Q: An arginine on a helix of this Paenibacillus transglycosylase meets both a phenylalanine and an aspartate of a nanobody. What kind of evidence describes the pair?

Target: MNGMPVKCDNCKGGFHIFVQHRRLEDSIEETYFECPYCQQHYPSFYTDTAVREKQRSITKLRERFDALKNPAKRDVLQERIEREQAEVKVLMDELKLKYKPV

Starting nanobody, numbered sequentially along the chain: QVQLVETGGGLVQPGGSLRLSCTASGFPISFYSMNWVRQAPGKGLEWLSSILADDGELLYADSVKGRFTISRDNAKNTLYLQMNSLQPDDTAVYFCAKSKDGHDFPADIYWGQGTQVTVSS

Predicted complex (target, then binder):
């Protein structure tokens, strides 16, 4: 339930992360959190429609993996999931270059 | 089912190094964001480092940046924390933690038992 405990760089207050989302342009969403005391903004990552669709697909594959009992089939599915995660990483790295503040 | 077991803690002198290990069972660590957190005596929990599942990004708290290195070996299903230049205020119980979902910033669901690190002359 509670997010990761952190300390604000700006005001030094301690808090638990509460993840929020906002739309920037077109289909681009920024995932971020804010310090509840000083409202310092902490962007974490960026997604677009294509990334979010792949993330949903990966979640379903992980659920299938959890239900799958055959070891050989689990190994094959794990390799597929890991490849899909690597593809998401490439897409998200490109979005960070375009949208993450300097 | 899900189990995280930390090892590698112990007593070390100031300036020393330790490598902590966290072996996971019940899930592949490659699927989820994995985290290191510590709790010093009488203090709250402090996040230290994460490997994010979706983009593989390594994150560090300012207090450990440059001294600690997170890594993982997916074949051994094991997460590591290499700790260098240890000081007395690094004394704590160190926990690894599995995030609930690989797509969000870490939200912890499962914790290990912890391993004690003591930095003392």

A: Every structure and outcome here is computed, with no experimental check. Each round edits the best nanobody so far, the parent sequence.

Q: The binder's Ser30 hydrogen-bonds to target Glu82 and Gln85, while its Asp54 bonds to target Gln55, Arg62 and Lys89. Is the S30R, D54N variant a poorer binder?

A: Yes, it is predicted to be far poorer, with no reliable pose. Losing the salt bridge to Arg62 or crowding the serine's site could be responsible.

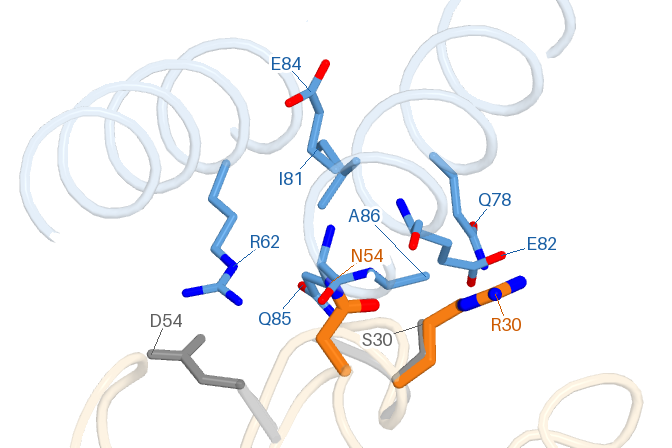
S30R and D54N overlaid on the parent's pose near target Arg62 and Glu82, with old side chains gray, new ones orange and target residues blue. The close-ups each come from a single predicted structure, whose polar contacts are dashed; the text follows the consensus of the predictions, so the two can differ.

Q: In CDR3, Gly102 grazes target Arg62 and Ile109 has no steady partner. How do G102Y and I109L compare with the parent sequence?

A: They probably outperform it, and both carry forward. Tyr102 rests against Arg62, while Leu109 still lacks a partner. Aromatic rings suit arginine's flat, charged end, which may explain the gain, though neither edit is isolated.

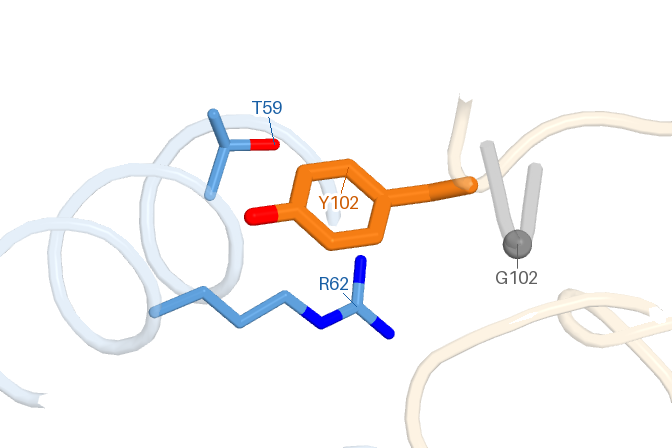
G102Y beside target Thr59 and Arg62.

Q: CDR1's Phe31 nestles among target Arg62, Phe65, Gln78 and Ile81, and binder Tyr102 shares that arginine. True or false: F31T with Y102R favors binding.

A: False; the prediction strongly disfavors it, and the binder's placement is uncertain. Plausibly, threonine underfills the site and the new arginine repels Arg62.

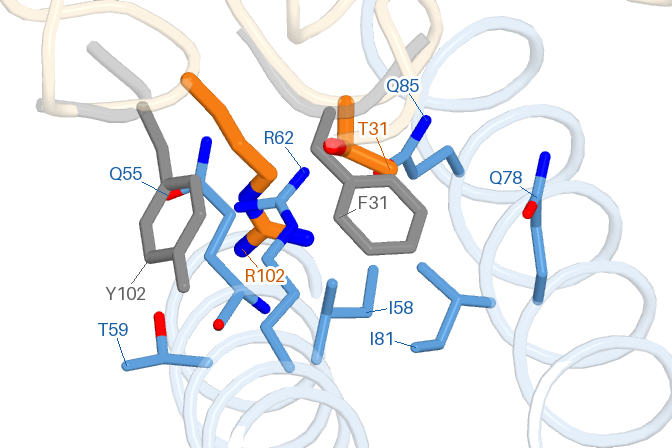
F31T and Y102R overlaid on the parent's pose near target Arg62 and Ile81.

Q: CDR2's Asp55 touches target Met92 and pairs with Lys96; CDR3's Ala107 brushes target Asn2 and Gly3. With D55Q and A107V, does binding go down?

A: No, predicted binding holds steady, and the parent sequence stays. The glutamine keeps Met92, and the valine meets Gly3. The lost salt bridge seems dispensable, or new contacts offset it.

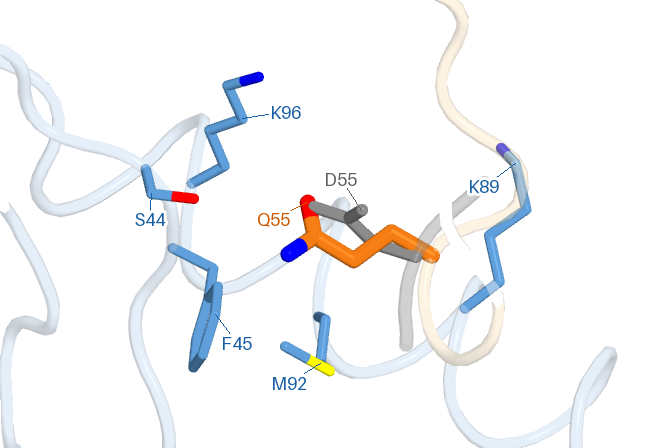
D55Q near target Met92 and Lys96.

Q: In CDR1, Ser30 bonds to target Glu82 and Gln85, and Asn35 touches target Met4. Would S30N and N35Y make the complex more or less stable?

A: Less stable, as modelled. Asn30 keeps the hydrogen bonds but loses the close fit against Glu82, and Tyr35 still meets Met4. Either larger side chain may fit less comfortably.

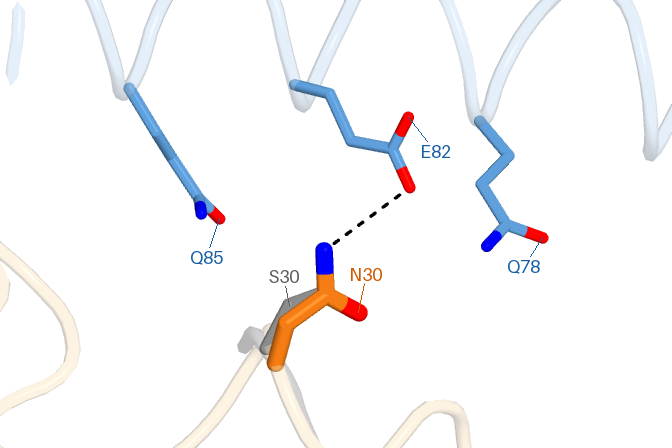
S30N near target Glu82 and Gln85.

Q: CDR3's Ser99 has no lasting target contact, and His103 only skims target Gln55. Might S99D with H103G make a weaker binder?

A: Yes, a much weaker one in the prediction, without a dependable pose. The old contacts don't explain this; perhaps these residues support the loop's shape.

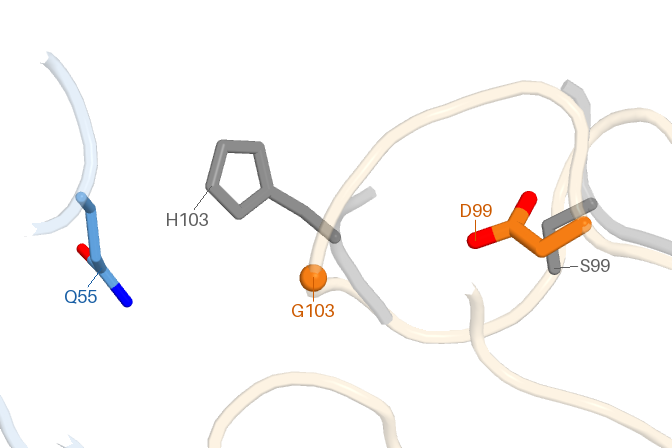
S99D and H103G with target Gln55.

Q: Binder Phe31 sits against target Phe65 and its neighbors, and binder Asp54 now touches target Met92. Is the F31V, D54L variant a poorer binder?

A: Yes, far poorer by prediction, and no clear arrangement emerges. Short, branched valine may not reach across the ring's site, though the leucine's share is unknown.

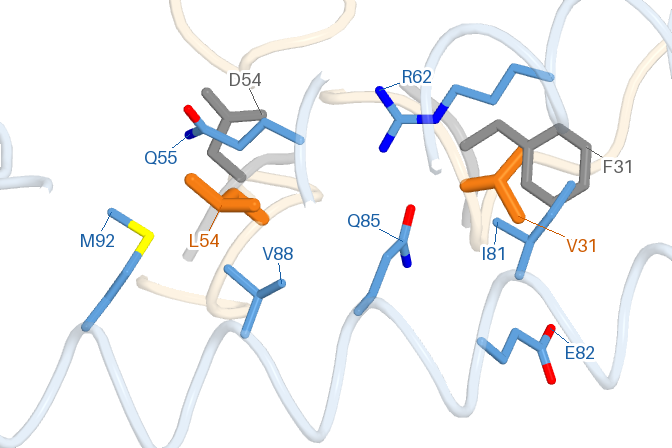
F31V and D54L near target Arg62, Ile81 and Met92.

Q: CDR2's Asp55 and Glu57 both form salt bridges with target Lys96. How do you rate D55H with E57A?

A: It probably matches the parent sequence, which is retained. His55 lies against target Phe45, Lys89 and Met92, while Ala57 loses contact. The added packing may compensate for the missing charge pairs.

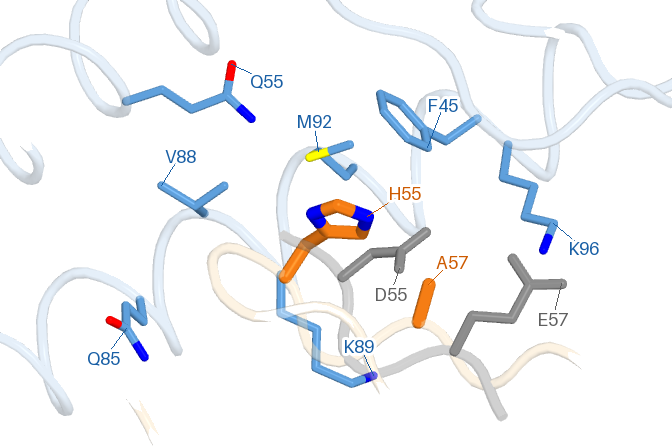
D55H and E57A near target Phe45, Met92 and Lys96.

Q: The binder's Phe31 and Tyr102 both lean on target Arg62. True or false: F31N with Y102G favors binding.

A: False; computed binding is much worse, with no trustworthy pose. The starting design does dock with Gly102, so suspicion falls on polar asparagine facing target Phe65 and Ile81.

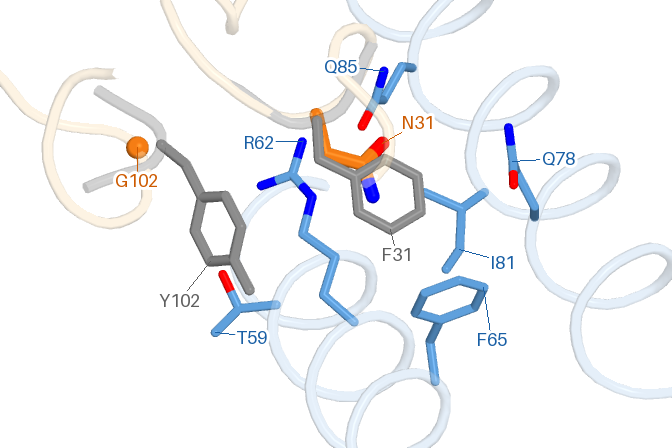
F31N and Y102G overlaid on the parent's pose near target Arg62, Phe65 and Ile81.

Q: CDR1's Pro28 touches target Phe65 and Gln78, and CDR2's Asp55 meets target Met92 and Lys96. If I introduce P28G and D55G, does binding go down?

A: Yes, it is expected to drop sharply, and the new contacts are unresolved. Removing proline may cost both packing and rigidity, but the edits cannot be separated here.

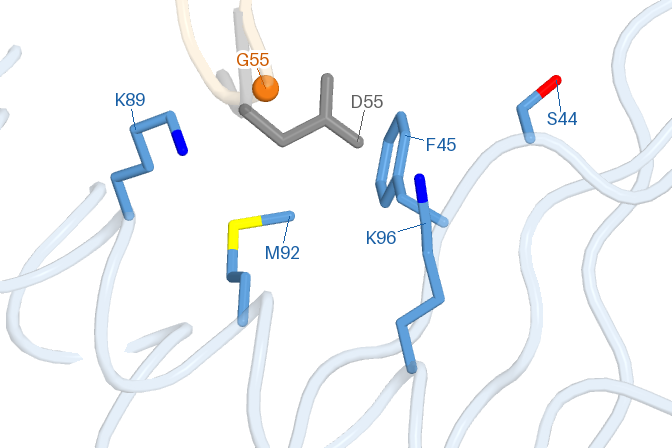
D55G near target Lys89, Met92 and Lys96.

Q: Binder Asp54 touches target Met92, and CDR3's Asp104 touches target Phe45. With D54F and D104F, is the complex more or less stable?

A: About equally stable in the model, so neither is kept. Phe54 reaches target Gln55, Ile58, Arg62 and Val88; Phe104 finds target Ile17 and Phe33. The contacts don't explain why this brings no gain.

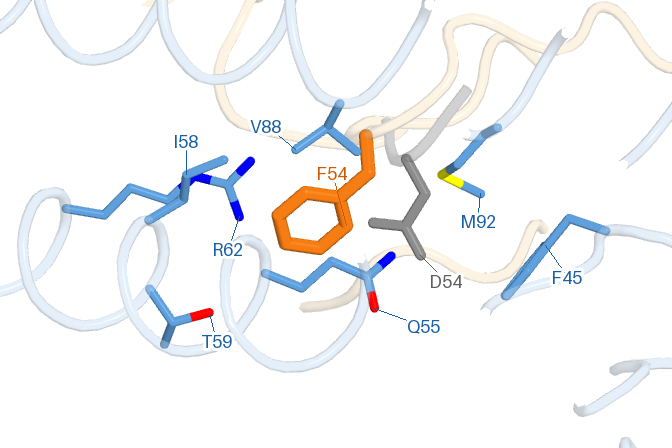
D54F among target Gln55, Ile58, Arg62 and Val88.

Q: Suppose D54F comes with A107T, replacing the alanine that brushes target Asn2 and Gly3. Would that be a weaker binder?

A: Not weaker, just equivalent by prediction, and the parent sequence stands. Phe54 again meets target Gln55, Ile58 and Arg62, while Thr107 hardly reaches Asn2. A plain ring at 54 apparently adds little.

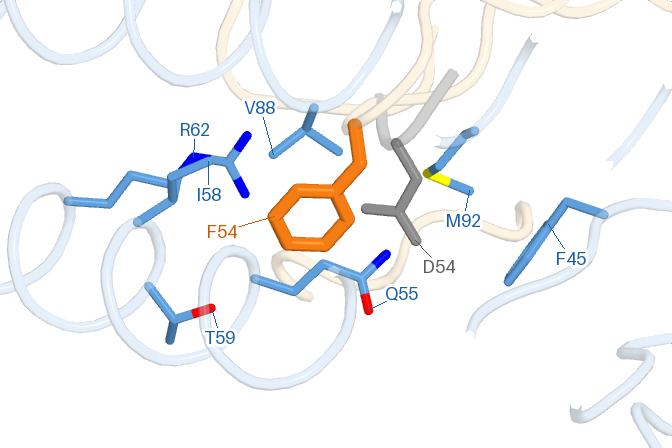
D54F beside target Gln55, Ile58 and Arg62.

Q: Binder Asp54 rests on target Met92, and CDR3's Pro106 grazes target Gly3. Is the D54Y, P106A variant a poorer binder?

A: No, it is predicted to be better, and becomes the parent sequence. Tyr54 lies along target Ile58 and hydrogen-bonds to Thr59, Arg62 and the backbone of Gln55. Binder Ala106 touches target Met4 and Ile17 and bonds backbone to backbone with Met4, plausibly using the amide hydrogen proline lacks. Either edit could supply the gain, which comes despite binder Asp55 losing its salt bridge.

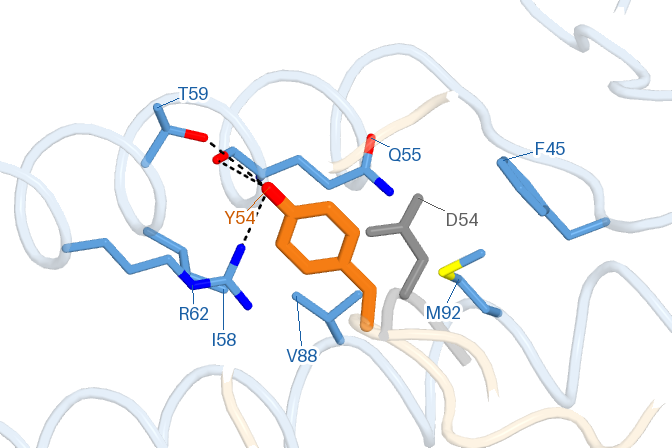
D54Y among target Gln55, Ile58, Thr59 and Arg62.

Q: CDR1's Tyr32 lightly touches target Asp66, and CDR2's Ala53 skims target Arg62 and Gln85. How does Y32S with A53G compare?

A: It probably underperforms the parent sequence by a wide margin. Ser32 has no steady partner, and Gly53 only brushes Gln85. Binder Tyr54 loses its hydrogen bond to Arg62, and binder Phe105 leaves target Val19, suggesting the replaced residues help position others.

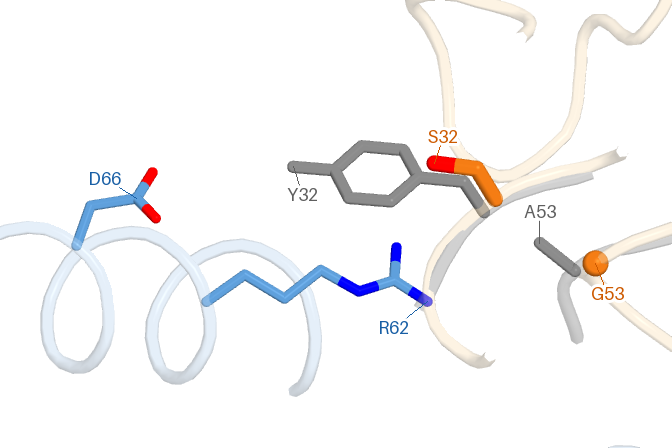
Y32S and A53G near target Arg62 and Asp66.

Q: Binder Phe31 contacts target Arg62, Phe65, Gln78 and Ile81; binder Asp55 touches target Lys89 and Met92. True or false: F31L with D55E favors binding.

A: False; predicted binding is about unchanged, and neither is adopted. Leu31 keeps all those partners except Arg62, which binder Tyr32 picks up, and Glu55 keeps Met92. Leucine seems large and nonpolar enough to stand in for the ring.

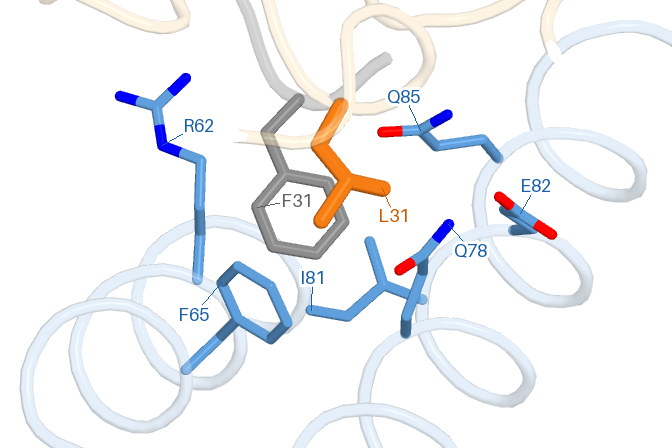
F31L among target Phe65, Gln78 and Ile81.

Q: Binder Tyr54 lies along the target helix bearing Arg62, and binder Asp55 against target Lys89 and Met92. With Y54L and D55G, does binding go down?

A: No, it goes up in the prediction, and both edits carry forward. Leu54 settles against target Phe45, Gln55 and Met92, while Gly55 skims the target helix from Gln85 to Met92. Glycine may make room for leucine to use this largely nonpolar patch. Both residues appear in earlier, much poorer variants, so their partner edits or surroundings probably matter.

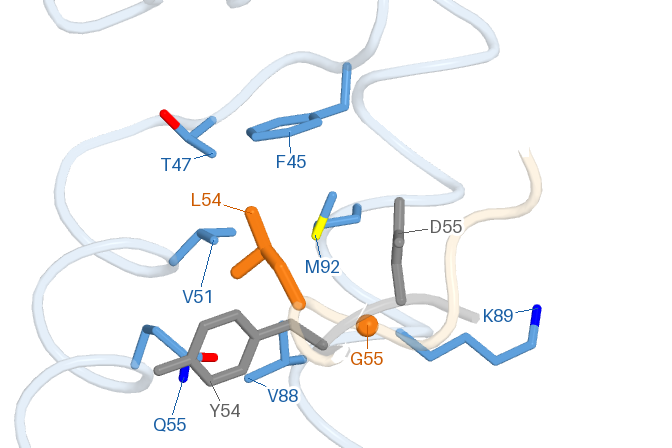
Y54L and D55G near target Phe45, Gln55 and Met92.

Q: Binder Gly55 only grazes that helix, and binder Leu109 now touches target Met4. Would G55D with L109I leave the complex more or less stable?

A: Much less stable, as computed. Asp55 meets target Lys89 and pairs with Lys96, and binder Ile109 touches target Gly3 and Met4. However, binder Trp47, Leu52 and Leu59 lose target Ile17, Phe45 and Ser44, respectively. Either edit may shift the binder at a cost the salt bridge cannot repay.

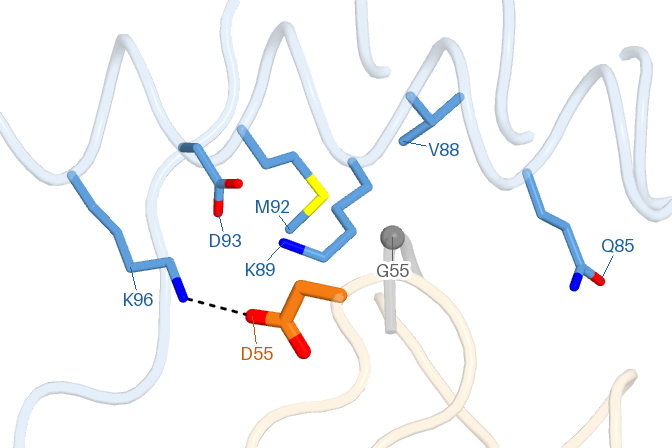
G55D near target Lys89, Asp93 and Lys96.

Q: Which design ranks best overall?

A: The one carrying D54L, D55G, G102Y, P106A and I109L. It is predicted to bind far better than the start, with moderate confidence in its interface.

Its sequence: QVQLVETGGGLVQPGGSLRLSCTASGFPISFYSMNWVRQAPGKGLEWLSSILALGGELLYADSVKGRFTISRDNAKNTLYLQMNSLQPDDTAVYFCAKSKDYHDFAADLYWGQGTQVTVSS

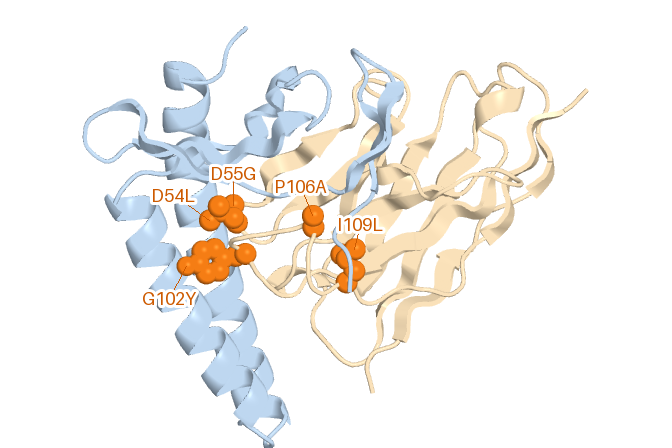
The final complex, with the target pale blue, the binder pale orange and side chains that differ from the start as orange spheres.

Q: What does this target want from a binder?

A: The predictions favor phenylalanine or leucine at binder position 31, against target Phe65 and Ile81, with the binder's rigid Pro28 and small, hydrogen-bonding Ser30 nearby. In CDR2 they favor Leu54 paired with Gly55, covering target Phe45 and Met92. In CDR3 they favor aromatic Tyr102, which ends up against target Gln55, and Ala106 and Leu109, which join Phe105 and framework Trp47 around target Met4.

They disfavor short or polar residues at binder position 31, and the variants with glycine at 28, 53 or 103. Salt bridges to target Lys96 appear to count for less than close nonpolar packing. Because the edits come in pairs, each preference at a single position remains an inference.